# Side-chain changes in an antibody Fv designed against an AsnC/Lrp protein

The target is a transcription regulator AsnC/Lrp ligand binding domain-containing protein from Nitrososphaerota.

Target sequence: MENLFSTAFVLIMCKQDSATDVTNQLDDIDTVKEITTVDGPWRMIVKLESSNLDHIRDAIRYKLRRISGIETTLTLVKYMQ

Starting Fv, with VH and VL each numbered sequentially: VH: EVQLVESGAEVKKPGSSVKVSCKASGYTFTFHKMHWVRQAPGQGLEWMGGIVPLVGKAYYAQKFQGRVTITADESTSTAYMELSSLRSEDTAVYYCAREGSKYPGLLDVWGQGTTVTVSS VL: QSALTQPASVSGSLGQSVTISCTGTSSDVEGLDDVSWYQQHPGKAPNLMIYEDKRASGVSNRFSGSKSGNTASLTISGLQAEDEADYYCSSLDFIFLVVFGGGTKLTVL

Backbone model:
Amino acid sequence: MENLFSTAFVLIMCKQDSATDVTNQLDDIDTVKEITTVDGPWRMIVKLESSNLDHIRDAIRYKLRRISGIETTLTLVKYMQ
Amino acid sequence: EVQLVESGAEVKKPGSSVKVSCKASGYTFTFHKMHWVRQAPGQGLEWMGGIVPLVGKAYYAQKFQGRVTITADESTSTAYMELSSLRSEDTAVYYCAREGSKYPGLLDVWGQGTTVTVSS
Amino acid sequence: QSALTQPASVSGSLGQSVTISCTGTSSDVEGLDDVSWYQQHPGKAPNLMIYEDKRASGVSNRFSGSKSGNTASLTISGLQAEDEADYYCSSLDFIFLVVFGGGTKLTVL
């Protein structure tokens, strides 16, 4: 069942030479559905999806934030259109 | 040194608008969200809304939807909050605050506050 | 109705410890593992003190944060006169909007 706030995007800036390791750790997070590599200071855009926004919040706070190769993140929550 | 410097105090009449600026320095402006929080005299902190300067996306507390506009100018590293249709209960100190890295909603640096007085 | 409830005031004597609570009052903020704490002296902007169980840079180790169930706590040990201030907890609701508690005035006796 689709929820109003079921999607978040996280822009990630990685520490030097950490992108592969970060990607591998992101793949272990159930709510992570897409990882897109991009040009510029932000290395990748991660799409998180769940029927429950609470699960997305927890994935960001307890799993994604703890990935050691990440330098900086910026979280964008998709609100209902 | 990370700093947020807000525009000066304003005295406004009911029905008018106010636009408060928040100039950021000491960090890359587009890497952090900026939030606006107000505090009426003797009252608590009230979150109004925020903006993601990188993409220009603003979002608002339901109470202020339709009256507040939050914008950012990347070229000057400045965020703005405009509140329209002012009433006496909008008399408050208006703060900008930067969201910290890795912690959504964490406000790690605050502006000095802008006093807005709405009186007839 | 605030989604985060704090006592309006607490007091403690110099050198003692005091604890300020912050309780989630709706399902939107239940399970508050990510509470942050701000200190505000009169006429000044708030300052970040605690986020989760961590202290912000430059914050004395007399300040600590903890949580149990749906209640987060700020503990200030070895109370000093300058600790007299207003204290606010904050968290995100289920839709990623910032929520503040109503604030607690700490009086040092």
């Amino acid at each position: 069942m689709e929820n109003l706030f079921s999607t978040a995007f996280v822009l990630i800036m990685c520490k030097q030479d950490s992108a592969t390791d970060v990607t591998n750790q992101l793949d272990d997070i159930d709510t992570v559905k897409e990882i897109t590599t991009v040009d510029g200071p932000w290395r990748m855009i991660v799409k998180l999806e769940s029927s429950n926004l609470d699960h997305i919040r927890d994935a960001i706070r307890y799993k994604l934030r703890r990935i050691s190769g990440i330098e900086t993140t910026l979280t964008l929550v998709k609100y209902m259109q | 040194e990370v700093q947020l410097v807000e525009s000066g105090a304003e005295v406004k009449k009911p029905g008018s608008s106010v636009k408060v600026s928040c100039k950021a320095s000491g960090y890359t402006f587009t890497f952090h969200k900026m939030h606006w929080v107000r505090q009426a005299p003797g009252q608590g902190l009230e979150w109004m809304g925020g903006i993601v300067p990188l993409v220009g996306k603003a979002y608002y507390a339901q109470k202020f939807q339709g009256r507040v506009t939050i914008t950012a100018d990347e070229s000057t590293s400045t965020a703005y909050m405009e509140l329209s249709s002012l009433r006496s209960e909008d008399t408050a100190v208006y703060y900008c605050a930067r969201e910290g890295s890795k912690y959504p909603g964490l406000l790690d640096v605050w502006g000095q506050g802008t006093t807005v007085t709405v009186s007839s | 109705q605030s989604a985060l409830t704090q006592p309006a005031s607490v007091s403690g004597s110099l050198g003692q410890s005091v604890t300020i609570s912050c309780t989630g009052t709706s399902s939107d903020v239940e399970g508050l593992d990510d509470v942050s704490w701000y200190q505000q002296h009169p006429g000044k902007a708030p300052n970040l003190m605690i986020y989760e169980d961590k202290r912000a840079s430059g914050v004395s180790n007399r300040f600590s944060g903890s949580k149990s169930g749906n209640t987060a706590s700020l503990t200030i040990s070895g109370l000093q006169a300058e600790d007299e201030a207003d204290y606010y907890c904050s968290s995100l609701d289920f839709i990623f909007l910032v929520v503040f508690g109503g604030g607690t005035k700490l009086t040092v006796l």

All structures and binding effects described here are computed predictions, not experimental observations.

1. The change VH P104L, in CDR-H3, replaces a proline that only grazes target Ile60 and Thr75. The modelled interface improves over the start. Leucine settles against both residues, probably because its longer nonpolar side chain fills space between the target's helix and strand. This variant becomes the parent, the design on which further changes are made.

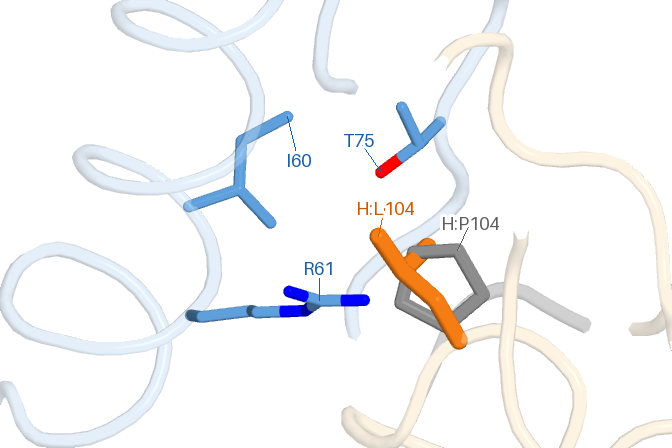
VH P104L beside target Ile60, Arg61 and Thr75, with the old side chain gray, the new one orange and target residues blue. Here and below, any dashes link polar atoms that lie close in one sampled model; the discussion ignores those that don't recur across predictions.

2. This variant combines VH K33E with VL D33L and L92Y. VH Lys33 lies against target Leu74 and hydrogen-bonds to the Thr75 backbone, VL Asp33 hydrogen-bonds to target Tyr62, and VL Leu92 brushes target Arg61. It ranks far lower than the parent. No reliable binding arrangement is predicted, so the loss of two polar anchors is only a possible explanation.

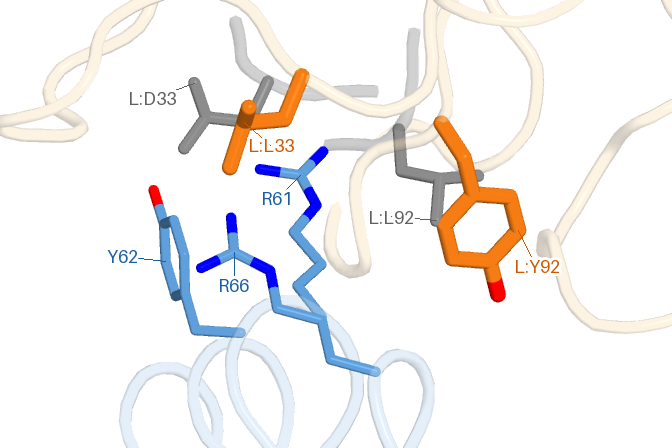
VL D33L and L92Y near target Arg61, Tyr62 and Arg66.

3. VH K33I alters the same CDR-H1 lysine, while VL I95Y replaces a CDR-L3 isoleucine resting on target Leu53. The pair comes out behind in the prediction. VH Ile33 still meets target Leu74, but its side chain cannot donate a hydrogen bond, and VL Tyr95 lies on target Tyr79. VH Lys102 also loses its bond to the target Ile70 backbone. These polar losses may outweigh the new packing.

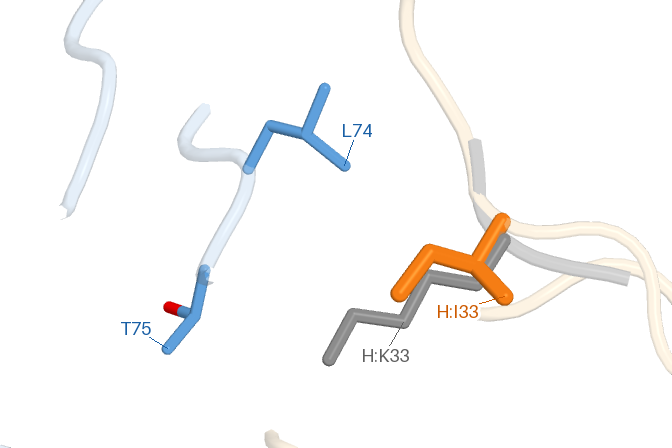
VH K33I beside target Leu74 and Thr75.

4. VH K57L changes a CDR-H2 lysine with no lasting target contact, and VL I95K replaces the isoleucine on target Leu53. This variant is superior by the score, and both changes are carried forward. VH Leu57 skims target Val77, VL Lys95 skims target Leu53 and Tyr79, and VH Lys102 gains contact with target Thr72. Such modest contacts do not clearly explain the gain.

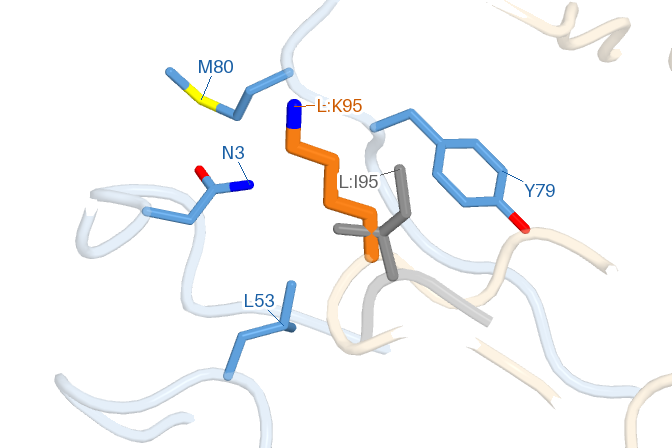
VL I95K near target Asn3, Leu53, Tyr79 and Met80.

5. VH K33V removes the lysine bonded to target Thr75, and VL E52W removes a CDR-L2 glutamate that forms a salt bridge with target Arg65. The modelled interface deteriorates. Valine scarcely reaches target Leu74, tryptophan rests on target Arg66, and CDR-H3 loses hydrogen bonds to target Thr72 and Ile70. Nonpolar contact seems a poor exchange for these polar interactions.

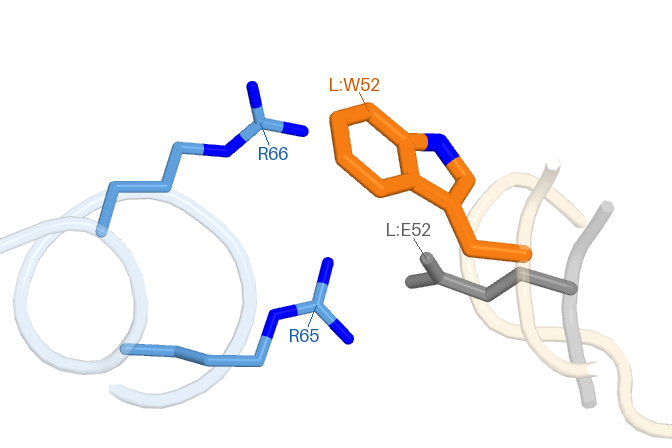
VL E52W beside target Arg65 and Arg66.

6. VH K102R is paired with VL L97Y. The CDR-H3 lysine lies along target Arg65 and Thr72 and bonds to the Ile70 backbone, while the CDR-L3 leucine touches target Tyr79. The prediction puts this variant far behind. Arginine bonds to the target backbone at Arg65 and Ile70 but leaves Thr72, and tyrosine stays on target Tyr79. The larger groups may fit poorly, although the contacts do not account for so large a drop.

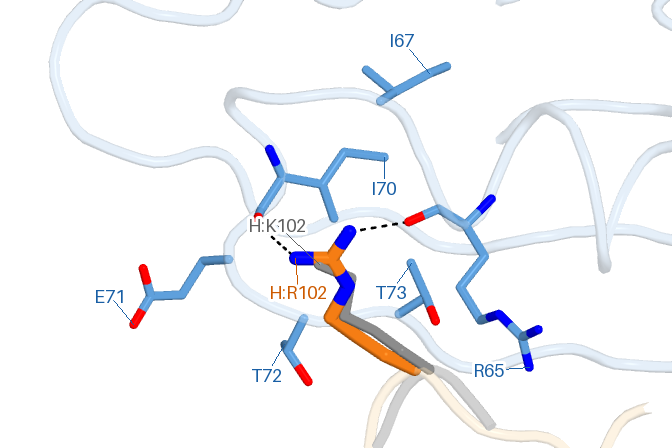
VH K102R among target Arg65, Ile70, Glu71 and Thr72.

7. VH K33I is now made alone, replacing the lysine that lies on target Leu74 and Thr75 and bonds to the latter's backbone. The variant is markedly inferior by the score. Isoleucine retains only Leu74, and VH Ser101 and Lys102 both lose their hold on target Thr72. In this parent, the cost may reflect a disturbance that spreads along the target strand beyond the missing bond.

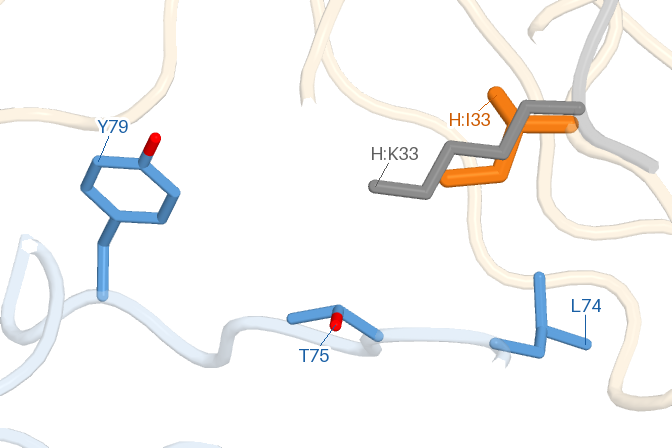
VH K33I with target Leu74, Thr75 and Tyr79.

8. Three VL changes come together: V35A, F94S and L97Q. Val35 has no stable target contact, Phe94 grazes target Leu53 and Arg57, and Leu97 rests on target Tyr79. The variant ranks higher and becomes the parent. VL Ser94 meets target Asp54, VL Gln97 only brushes target Tyr79, and VL Ala35 stays out of contact. Target Arg57 gains packing from VL Leu92 and a hydrogen bond from the VL Asp93 backbone. Reduced bulk may let CDR-L3 sit closer to the helix, offsetting two losses: the VH Lys102 bond to target Ile70 and a VL Asp34 salt bridge to target Arg65.

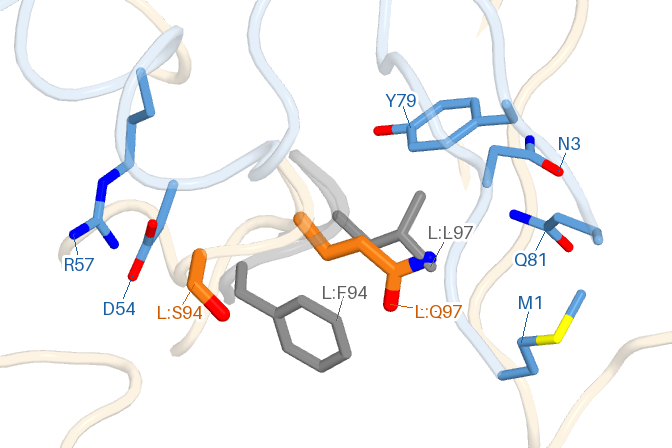
VL F94S and L97Q near target Asp54, Arg57 and Tyr79.

9. VH V52W replaces a CDR-H2 valine seated on target Leu74 and Leu76, and VL Q97W replaces the glutamine at the edge of target Tyr79. The result ranks far lower. The model cannot place the Fv with confidence, and the two indole rings may simply need more room than these sites offer.

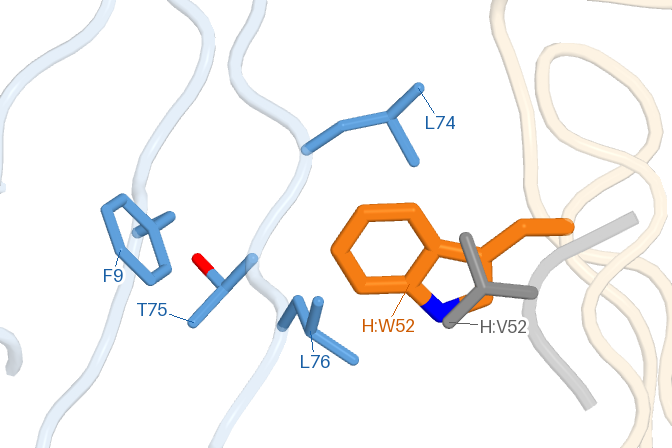
VH V52W near target Phe9, Leu74, Thr75 and Leu76.

10. VL S94G and F96L both lie in CDR-L3. The serine touches target Asp54, while the phenylalanine nestles among target Leu53, Ile56, Arg57, Ile60 and Val77 and bonds through its backbone to Tyr79. The modelled interface deteriorates sharply. Glycine makes only faint contacts, leucine loses target Ile56, Ile60 and Tyr79, and the loop's backbone bonds to target Arg57 disappear. Leucine probably underfills this largely hydrophobic site, and glycine may loosen the loop.

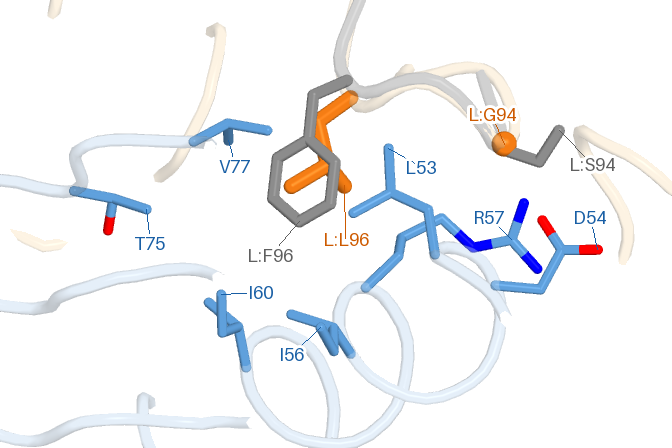
VL F96L and S94G with target Leu53, Asp54, Ile56, Arg57, Ile60 and Val77.

11. VH K33E reverses the charge of the lysine on target Leu74 and Thr75, while VL F96M replaces the ring between the target helix and Val77. This variant comes out far behind in the prediction. Glutamate loses the Thr75 bond, and VL Leu92 loses its bond to target Arg57. Methionine, like leucine, misses target Ile56 and Ile60. That repeated loss suggests the ring matters, although neither variant isolates it.

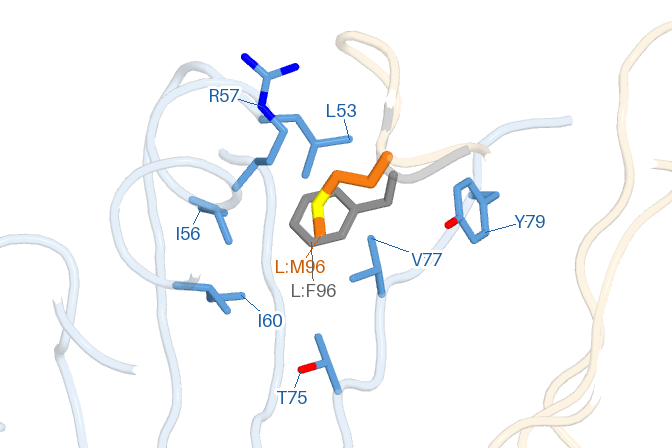
VL F96M among target Leu53, Ile56, Arg57, Ile60, Val77 and Tyr79.

12. VH Y103G removes a CDR-H3 ring lying against target Arg65, and VL S91G removes a serine just within reach of target Arg61. By the score, the variant is greatly inferior. Neither glycine makes substantial contact, and VH Leu104 shifts from target Thr75 toward Arg61 and Arg65. VH Lys102 also leaves target Thr72. Added flexibility in both loops may compound the lost packing.

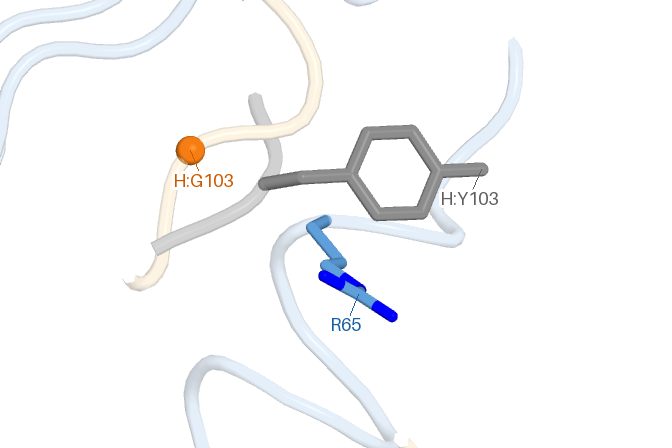
VH Y103G beside target Arg65.

13. VH L54I changes a CDR-H2 leucine touching target Leu74, and VL D93W changes an aspartate whose backbone bonds to target Arg57. The pair ranks much lower. Isoleucine only skims target Trp42 and Leu74, and the bonds from VL positions 92 and 93 to target Arg57 both vanish. Since these involve the main chain, the bulky tryptophan may be distorting the loop, though the altered branching in VH could also contribute.

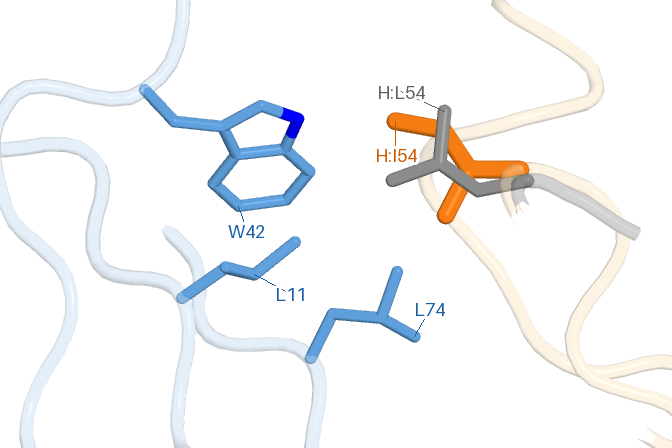
VH L54I near target Leu11, Trp42 and Leu74.

14. VH K102P replaces the lysine spanning target Arg65, Ile70 and Thr72, and VL D34R replaces the CDR-L1 aspartate paired with target Arg61. The variant falls far behind in the prediction. No dependable complex emerges, but arginine would be expected to repel target Arg61, and proline could restrict the shape of CDR-H3.

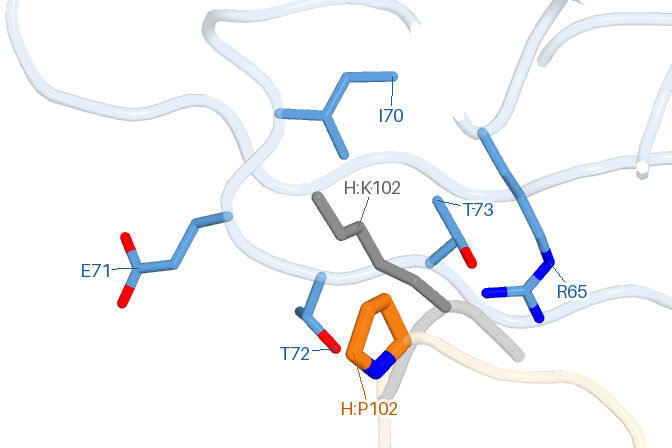
VH K102P with target Arg65, Ile70, Glu71 and Thr72.

15. VH Y103E and L104M change the tyrosine on target Arg65 and the leucine on target Ile60 and Thr75. The variant ranks about level with the parent, which is retained. Glutamate makes only light contact, whereas methionine keeps both of leucine's partners and adds target Arg61 and Arg65. New CDR-H3 backbone bonds to target Arg65 may help balance lost contacts with target Thr72 and the broken VL Glu52 salt bridge. The tyrosine thus appears replaceable in this combination.

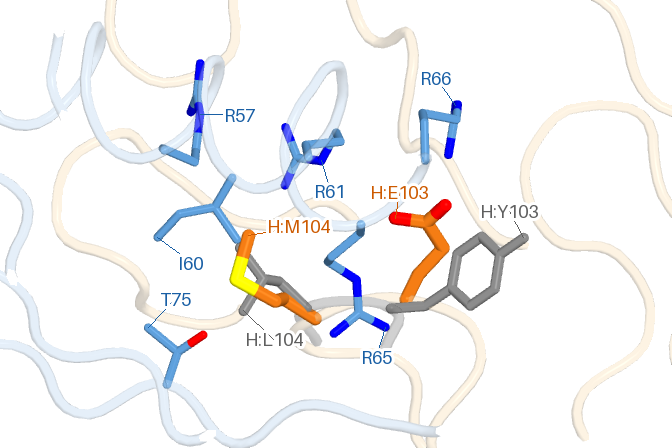
VH Y103E and L104M near target Ile60, Arg61, Arg65 and Thr75.

16. VH K33I is made alone in the current parent, where the lysine still touches target Leu74 and bonds to the Thr75 backbone. The score is essentially unchanged, and the change is not kept. Isoleucine again retains only Leu74, but unlike in variant 7, the CDR-H3 contacts with target Thr72 survive. The lysine's value therefore seems to depend on the surrounding interface.

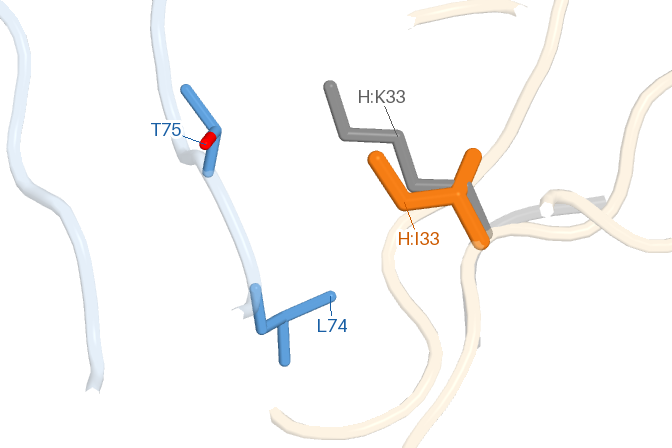
VH K33I next to target Leu74 and Thr75.

17. VH V52A shortens the valine on target Leu74 and Leu76, and VL E30K replaces a CDR-L1 glutamate whose backbone bonds to target Arg61. The variant comes out ahead in the prediction, and both changes are kept. Alanine only grazes target Leu76, and lysine makes no persistent contact. These reduced contacts do not explain the gain, and neither change can be credited alone.

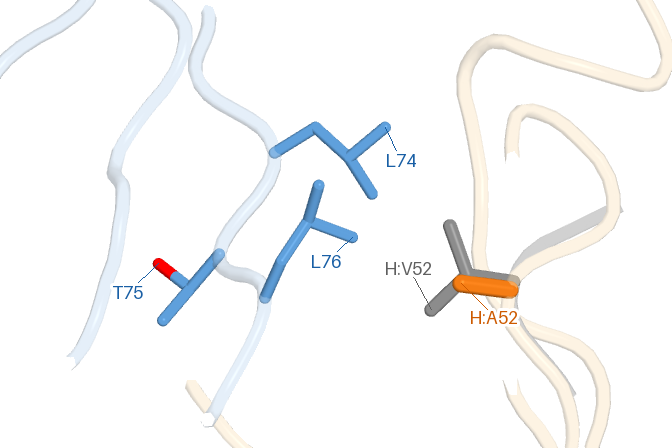
VH V52A beside target Leu74, Thr75 and Leu76.

Variant 17 is the best design overall, ranking far higher than the start with a confidently predicted interface. It carries VH V52A, K57L and P104L, together with VL E30K, V35A, F94S, I95K and L97Q.

Final sequence: VH: EVQLVESGAEVKKPGSSVKVSCKASGYTFTFHKMHWVRQAPGQGLEWMGGIAPLVGLAYYAQKFQGRVTITADESTSTAYMELSSLRSEDTAVYYCAREGSKYLGLLDVWGQGTTVTVSS VL: QSALTQPASVSGSLGQSVTISCTGTSSDVKGLDDASWYQQHPGKAPNLMIYEDKRASGVSNRFSGSKSGNTASLTISGLQAEDEADYYCSSLDSKFQVVFGGGTKLTVL

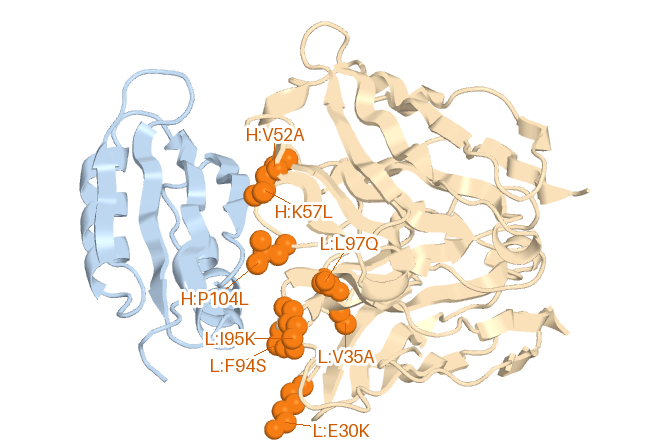
The whole final complex, with the target pale blue, the Fv pale orange and side chains that differ from the start as orange spheres.

The predictions favor a binder that places nonpolar side chains between the target's helix and strand. VL Phe96 supplies an aromatic ring reaching target Ile56 and Ile60, and VH Leu104, the only gain traced to a single change, bridges target Ile60 and Thr75. VH Phe31 covers target Met13, Pro41 and Trp42, while VH Leu54 and Val55 cover target Leu74 and Leu76, although Phe31 and Val55 are never varied.

Along the target's basic helical face, the predictions favor acidic side chains and backbone hydrogen bonds. VL Asp34 and Glu52 pair with target Arg61 and Arg65, VL Asp33 bonds to target Tyr62, and the backbone of VL positions 92 and 93 holds target Arg57, with a small serine next door at VL 94. On the strand, VH Ser101 and Lys102 engage target Thr72. Lysine is the most dependable residue at VH 33, though one parent tolerates isoleucine.

The predictions disfavor tryptophan at VH 52 or VL 52, 93 and 97, aliphatic replacements for VL Phe96, glycine or proline at the tested CDR3 positions, and charge reversal at VH 33 or VL 34. Most of these cautions rest on combined changes, so the share of each remains uncertain.